Biochemist: A phenylalanine stands out on one of the target's helices, its aromatic ring flanked by arginines. The target is a putative integrase N-terminal domain-containing protein from a Gammaproteobacteria bacterium, and the binder is a nanobody, numbered sequentially along its chain.

Target: MRQLHFDLLRLLEDDRRGSHATRRARRFALAQAAETLHGLGYRGLRARGFKGRHVDALVAEWRRQGLSDGTVKNRLAHLRWLARRIGKPGIVRKDNASYGVGSPCGT

Starting nanobody: EVQLVESGGGVVQPGGSLRLSCAASGSISGVLLMAWYRQAPGKQRELVALIMSSGVTYSADSVKGRFTISRVNAKDTVYLQMNSLRPEDTALYYCYMLGQNRGIPYEYWGQGTLVTVSS

In silico complex, binder last:
């Protein structure tokens, strides 16, 4: 049973902030993430059960699939929205480089 | 421009059955999921059932065991088989499709088909 997809679509239905394009992109990104986690064996996961290890698993899988750094960064932004929505903002680390996505070009 | 066309709504007695269908006009690529939502008078719109492009399905607890979502593989056509209908299933039923084309997300909503369950 894929309760995570249902949870995510319900959370997204409740949030009317942002442009149509932004909300549409978020629906797609989060639905795709839920499908990825299910394929990795995270069955029965609820949205409020989302943890840092699920974020790490998603990023690792996206990098194995060869997704660009820009795509992964964009998906991480949507995961940060989810983390705030469930009251757990810390499950997604602030620095994208900590996930191996686009080294910060520090001066 | 893609349009979703629903059909199959109508008036039915309690315990009856209906089959809703939804077809996209024109070609669609990159569909991630298709779904049915419903909205009863004075209530918030709710997700009823969804089907992923992989074929995996989910139904809301309120309709579990009574409604079955399915799709036809060659076209992006989705069905909702509704059995053992109850008066509380009375609502306007909307088809929904979510996907992307060349990395640009899209979503489409149908206009709705009315289902009335009354004696």
């Amino acid at each position: 049973m894929r309760q995570l997809h249902f949870d995510l679509l319900r959370l997204l239905e409740d949030d009317r902030r942002g442009s149509h394009a932004t909300r549409r992109a978020r629906r797609f990104a989060l639905a795709q993430a839920a499908e990825t986690l299910h394929g990795l064996g995270y069955r029965g996961l609820r949205a409020r059960g989302f943890k840092g290890r699920h974020v790490d698993a998603l990023v690792a899988e996206w990098r194995r699939q060869g997704l660009s750094d820009g795509t992964v960064k964009n998906r991480l932004a949507h995961l940060r929205w989810l983390a705030r929505r469930i009251g757990k903002p810390g499950i997604v680390r602030k620095d994208n480089a900590s996930y191996g996505v686009g080294s910060p070009c520090g001066t | 421009e893609v349009q979703l066309v629903e059909s199959g709504g109508g008036v039915v007695q309690p315990g009856g059955s209906l089959r809703l269908s939804c077809a996209a006009s024109g070609s669609i690529s990159g569909v991630l999921l298709m779904a049915w939502y419903r909205q009863a008078p004075g209530k918030q719109r709710e997700l009823v059932a969804l089907i992923m492009s992989s074929g995996v399905t989910y139904s809301a607890d309120s309709v579990k065991g009574r409604f079955t979502i399915s799709r036809v593989n060659a076209k992006d056509t989705v069905y909702l088989q509704m059995n053992s209908l109850r008066p509380e299933d009375t609502a306007l039923y909307y088809c929904y499709m979510l996907g992307q084309n060349r990395g640009i997300p899209y979503e489409y909503w149908g206009q709705g088909t009315l289902v009335t369950v009354s004696s």

How do they meet?

Structural biologist: All the structures and outcomes here come from computation, with nothing measured at the bench. That phenylalanine is the target's F28, and the binder's L32, L98, Q100 and P105 gather around it. Binder L47, Y58 and A60 rest against target F6, while binder R45 and E107 form salt bridges with target E13 and R27, respectively. This design is our first reference, and each variant is built on, and compared with, the best so far.

Biochemist: What does Q100→L do in the binder's CDR3?

Structural biologist: It ranks about level, so the reference stays. Glutamine lies against target F28, whereas leucine only grazes target Q32. The pose shifts: binder L32 loses its packing, while Y37, M52 and E107 find new contacts. Those gains and losses may cancel.

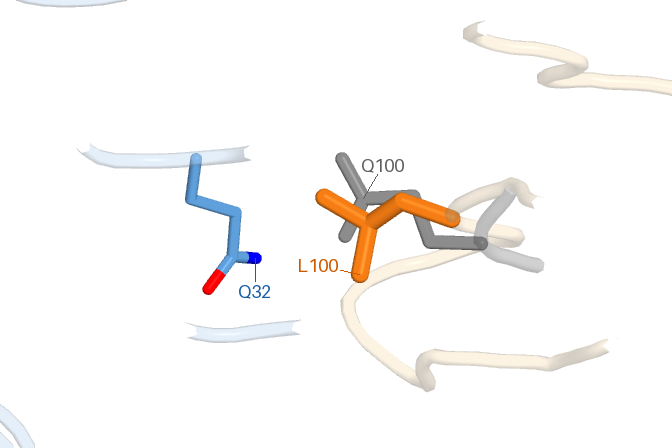
Q100→L near target Q32, with the old binder laid onto the new pose; the old side chain is gray, the new one orange and target residues blue. Only one of the repeated predictions is pictured each time, with dashes for its possible hydrogen bonds; the text follows the consensus of the predictions, so the two can differ.

Biochemist: How about L33→M + T57→I, in CDR1 and CDR2?

Structural biologist: The pair is predicted to stabilize the complex and becomes the reference. L33 hardly reaches target A31, but the longer, flexible methionine settles against target L9. Position 57 goes from no steady contact to brushing target Q3, and binder R45 loses its salt bridge. The new hydrophobic contact is a plausible cause, though neither change appears alone.

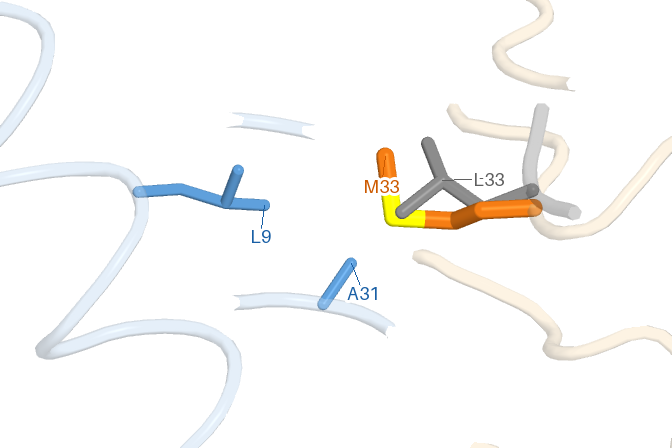
L33→M with target L9 and A31.

Biochemist: And Y106→D in CDR3?

Structural biologist: It ranks far lower. The tyrosine only skims target R24, and with aspartate there is no reliable pose. An acid near an arginine sounds attractive, but the ring may be supporting the loop's shape.

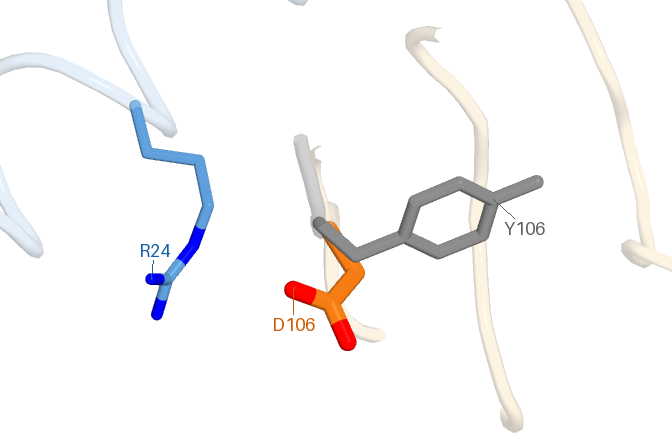
Y106→D beside target R24.

Biochemist: What happens with G99→I in the same loop?

Structural biologist: Binding is predicted to weaken sharply. The glycine sits just within reach of target F28, and the variant has no dependable placement. A branched side chain may lack room, or the loop may need glycine's backbone freedom.

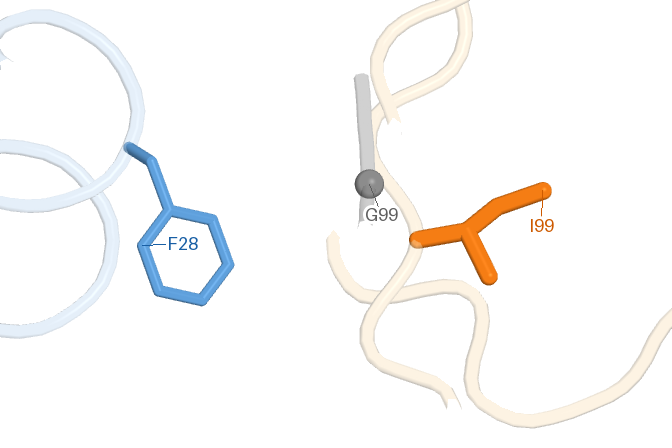
G99→I beside target F28.

Biochemist: What about S59→R + Y106→R, in CDR2 and CDR3?

Structural biologist: Together they are predicted to destabilize the complex greatly. Before, S59 has no steady contact and Y106 grazes target R24; afterwards, the pose is uncertain. Added positive charge could suit this arginine-rich surface poorly. Losing the tyrosine, as with aspartate, could also suffice.

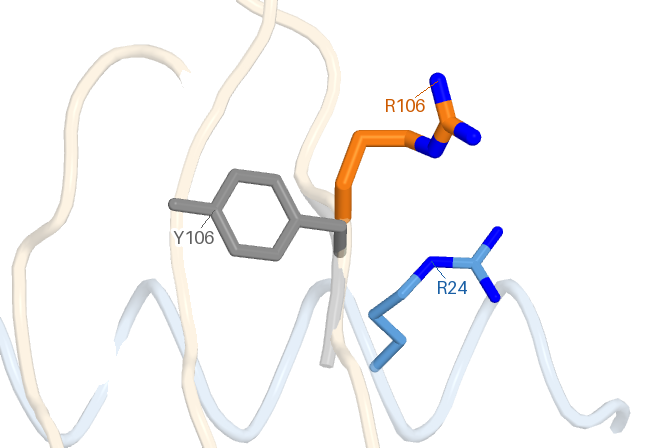
Y106→R beside target R24.

Biochemist: How does L32→M fare in CDR1?

Structural biologist: It ranks lower. Both side chains lie against target F28, A31 and Q32. Elsewhere in the binder, R45 regains its salt bridge and Y96 meets target R27, while P105 leaves target A25. These contacts don't clearly explain the drop; perhaps branched leucine fits more snugly.

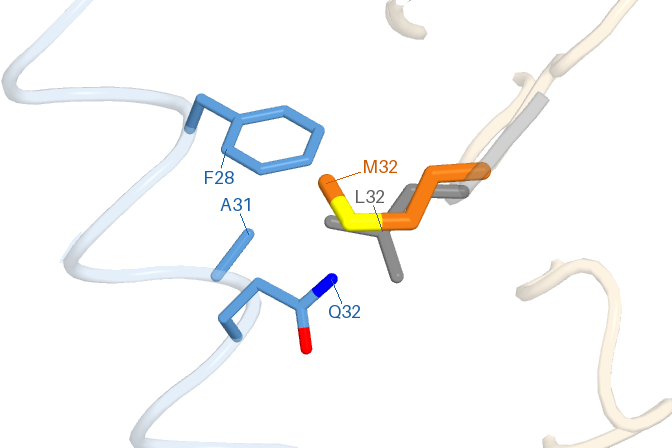
L32→M with target F28, A31 and Q32.

Biochemist: And L32→Q + M52→N, in CDR1 and CDR2?

Structural biologist: A large weakening of binding is predicted. In the reference, L32 covers the patch around target F28, and M52 lies against target H5, A31 and E35. With both replaced by amides, no convincing pose emerges. Burying polar groups is probably costly here, but either change could be responsible.

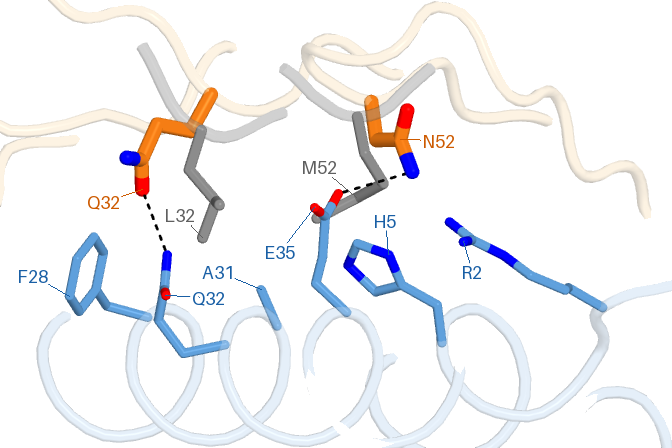
L32→Q + M52→N with target R2, H5, F28, A31, Q32 and E35.

Biochemist: What does Y58→T do in CDR2?

Structural biologist: It is predicted to strengthen binding, and we carry it forward. By now the tyrosine contacts target Q3, H5 and F6, and threonine keeps Q3 and F6. In the framework, binder Y37 meets target E13 and R45 recovers its salt bridge there, although it also nears the like-charged target R27. A smaller residue may let the nanobody seat better.

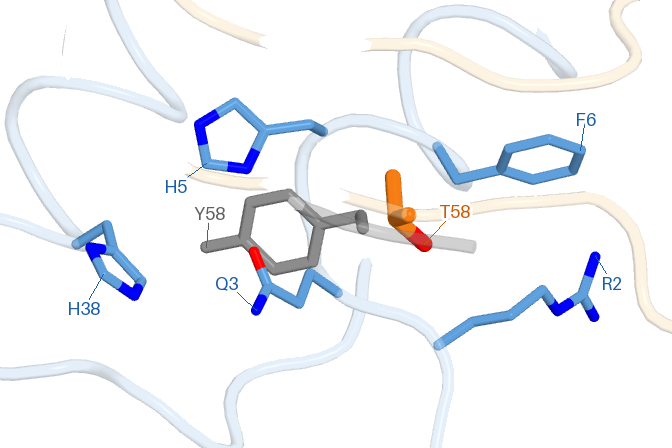
Y58→T with target R2, Q3, H5, F6 and H38.

Biochemist: And V31→A in the binder's CDR1?

Structural biologist: This variant ranks higher and takes over as the reference. Neither valine nor alanine touches the target steadily, though binder Y37 gains a hydrogen bond to target E13. The effect is presumably indirect, perhaps through how the loop presents L32 and M33.

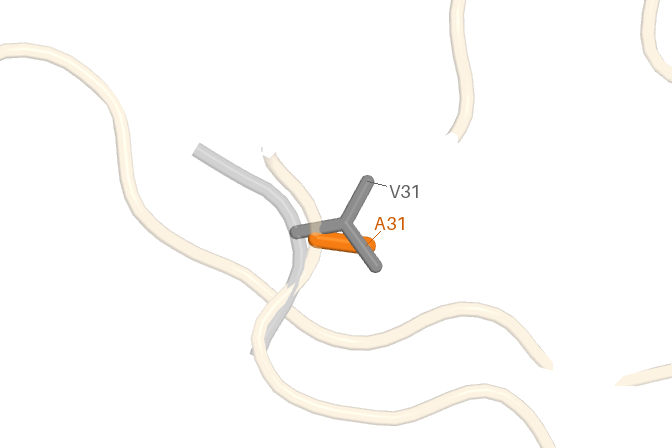
V31→A, with no target residue close enough to draw.

Biochemist: What comes of R102→A in CDR3?

Structural biologist: Predicted binding is essentially unchanged, so we keep the arginine. Neither residue has a lasting target contact, and binder S54 loses a backbone hydrogen bond to target E35. Removing positive charge away from the interface seems to achieve little.

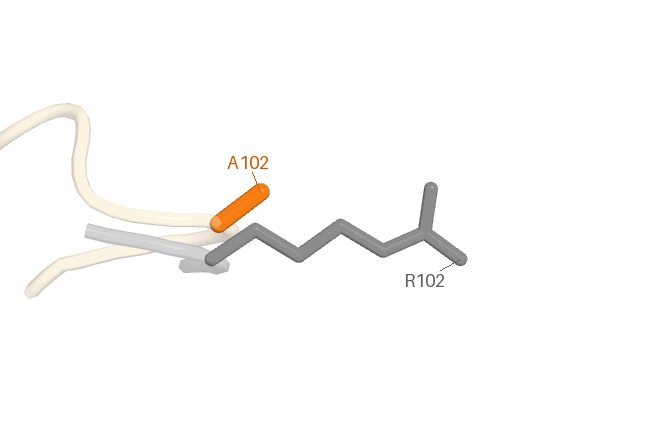
R102→A, with no target residue near enough to draw.

Biochemist: What about T58→D in CDR2?

Structural biologist: It is predicted to stabilize the complex greatly, making it the new reference. Aspartate retains threonine's contacts with target Q3 and F6, packs against target R2 and forms a salt bridge with it, and hydrogen-bonds to the Q3 backbone. A short carboxylate seems well matched to this positively charged start of the target chain, enough to outweigh binder P105 losing its backbone hydrogen bond to target R24.

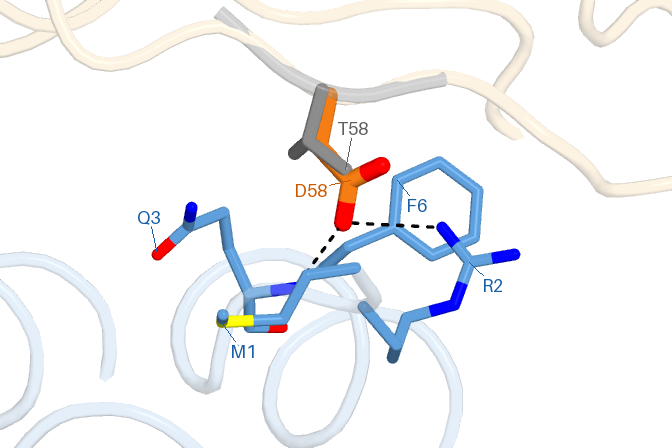
T58→D with target M1, R2, Q3 and F6.

Biochemist: And S59→D, next door?

Structural biologist: The ranking hardly moves, and serine stays. Both residues hydrogen-bond to target R2 through their own backbone, which needs no particular side chain. The extra acid makes no new salt bridge.

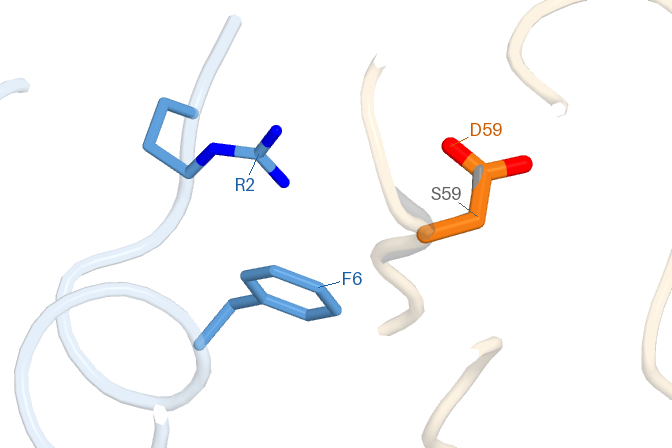
S59→D with target R2 and F6.

Biochemist: How does L98→R do in CDR3?

Structural biologist: It ranks far below the reference. Leucine nestles against target R27 and F28, while the arginine variant cannot be placed with confidence. A long cation would probably be crowded there and repelled by R27.

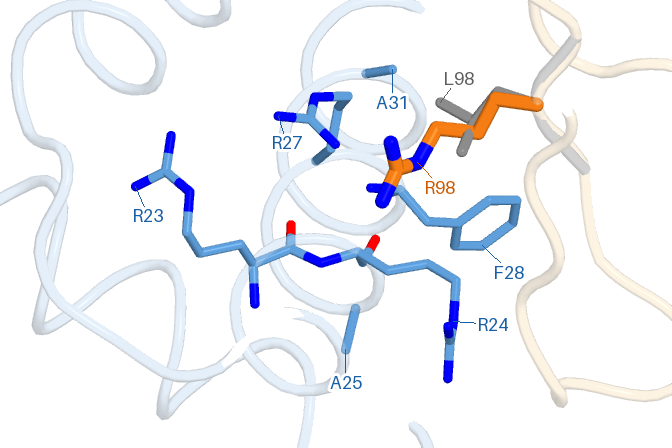
L98→R laid onto the earlier design's pose, with target R23, R24, A25, R27, F28 and A31.

Biochemist: What of S53→P + P105→R, in CDR2 and CDR3?

Structural biologist: The complex is predicted to be strongly destabilized. In the reference, S53 hydrogen-bonds to target E35 and P105 rests on target A25 and F28; the variant has no trustworthy pose. One change removes a hydroxyl, and the other replaces a compact ring with a cation near target arginines. Their shares can't be separated.

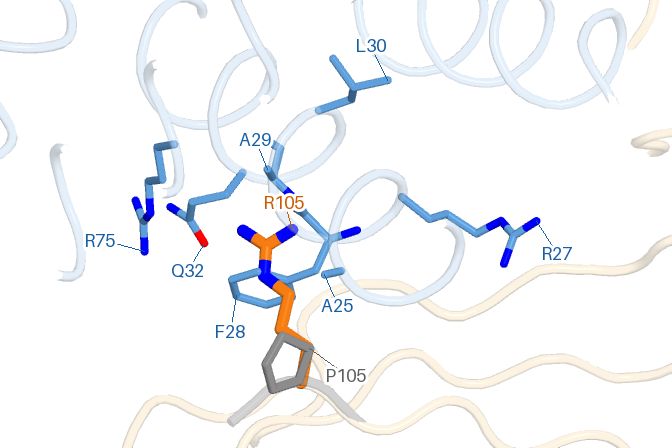
P105→R laid onto the earlier design's pose, with target A25, R27, F28, A29, L30, Q32 and R75.

Biochemist: And L98→N in CDR3?

Structural biologist: It ranks about the same, leaving leucine in place. Asparagine only brushes target R27 and F28, where leucine packs against them. That packing therefore looks dispensable, and arginine's trouble more likely comes from length or charge than from lost hydrophobicity.

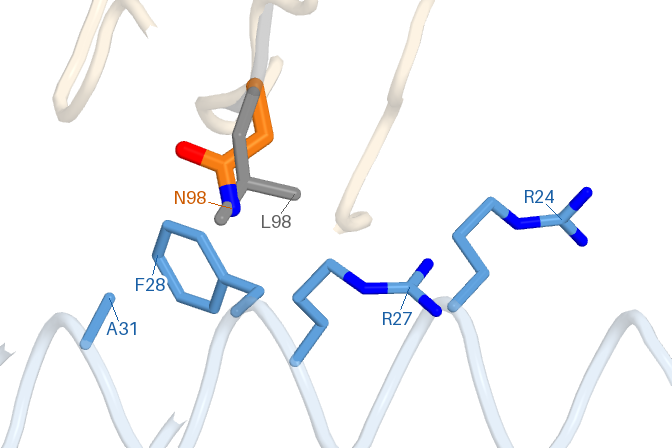
L98→N with target R24, R27, F28 and A31.

Biochemist: What happens with V56→H + L98→Q, in CDR2 and CDR3?

Structural biologist: Binding is predicted to weaken greatly. Valine fits against target Q3, H5 and H38, but histidine trades these for packing and a hydrogen bond with target R2. Glutamine keeps target F28 and loses R27. Binder L32 also leaves target E35, and hydrogen bonds from binder Y37 to E13 and the S54 backbone to E35 disappear. Since asparagine is tolerated at 98, I suspect the histidine, though the longer glutamine may contribute.

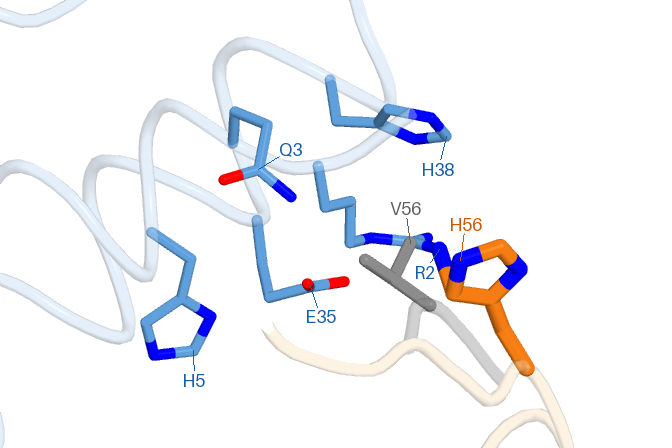
V56→H with target R2, Q3, H5, E35 and H38.

Biochemist: And L50→I in CDR2?

Structural biologist: Predicted stability holds about steady, so the reference stands. Both isomers lie against target H5 and F6, and binder Y96 gains a hydrogen bond to target R27. This spot apparently accepts either branching pattern.

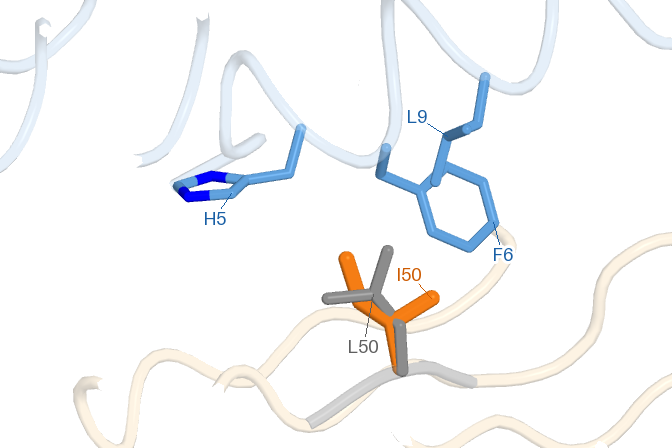
L50→I with target H5, F6 and L9.

Biochemist: Which design comes out best overall?

Structural biologist: The one carrying V31→A + L33→M + T57→I + Y58→D, with position 58 reached by way of threonine. It ranks far above the start, and its predicted interface is confident.

Final nanobody: EVQLVESGGGVVQPGGSLRLSCAASGSISGALMMAWYRQAPGKQRELVALIMSSGVIDSADSVKGRFTISRVNAKDTVYLQMNSLRPEDTALYYCYMLGQNRGIPYEYWGQGTLVTVSS

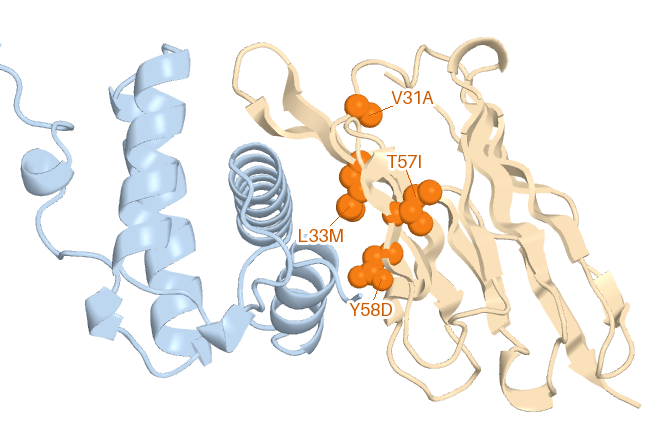
The whole final complex, with the target pale blue, the binder pale orange and side chains that differ from the start as orange spheres.

Biochemist: So what does this target want from a binder?

Structural biologist: The predictions favor hydrophobic cover on its helices, edged by well-placed polar groups. Around target F28, that means binder L32 and P105, with leucine or asparagine at 98. Around target H5, F6 and L9, the design uses M33, L47, M52, V56 and leucine or isoleucine at 50. The clearest gain comes from a short acid at binder 58, facing target R2, which binder D61 also engages. Binder S53 and S54 offer hydroxyls to target E35, Y37 offers one to target E13, and E107 pairs with target R27, although these roles rest on modelled contacts rather than single changes.

The predictions also favor alanine over valine at binder 31, and keeping G99 and Y106, despite their scant contact with the target. They argue against arginine at 98 and methionine at 32. Less certainly, since the evidence comes from paired changes, they discourage amides at 32 and 52, histidine at 56, proline at 53 and arginine at 59 or 105. Negative charge appears to help where it finds a partner, rather than simply anywhere near this positive surface.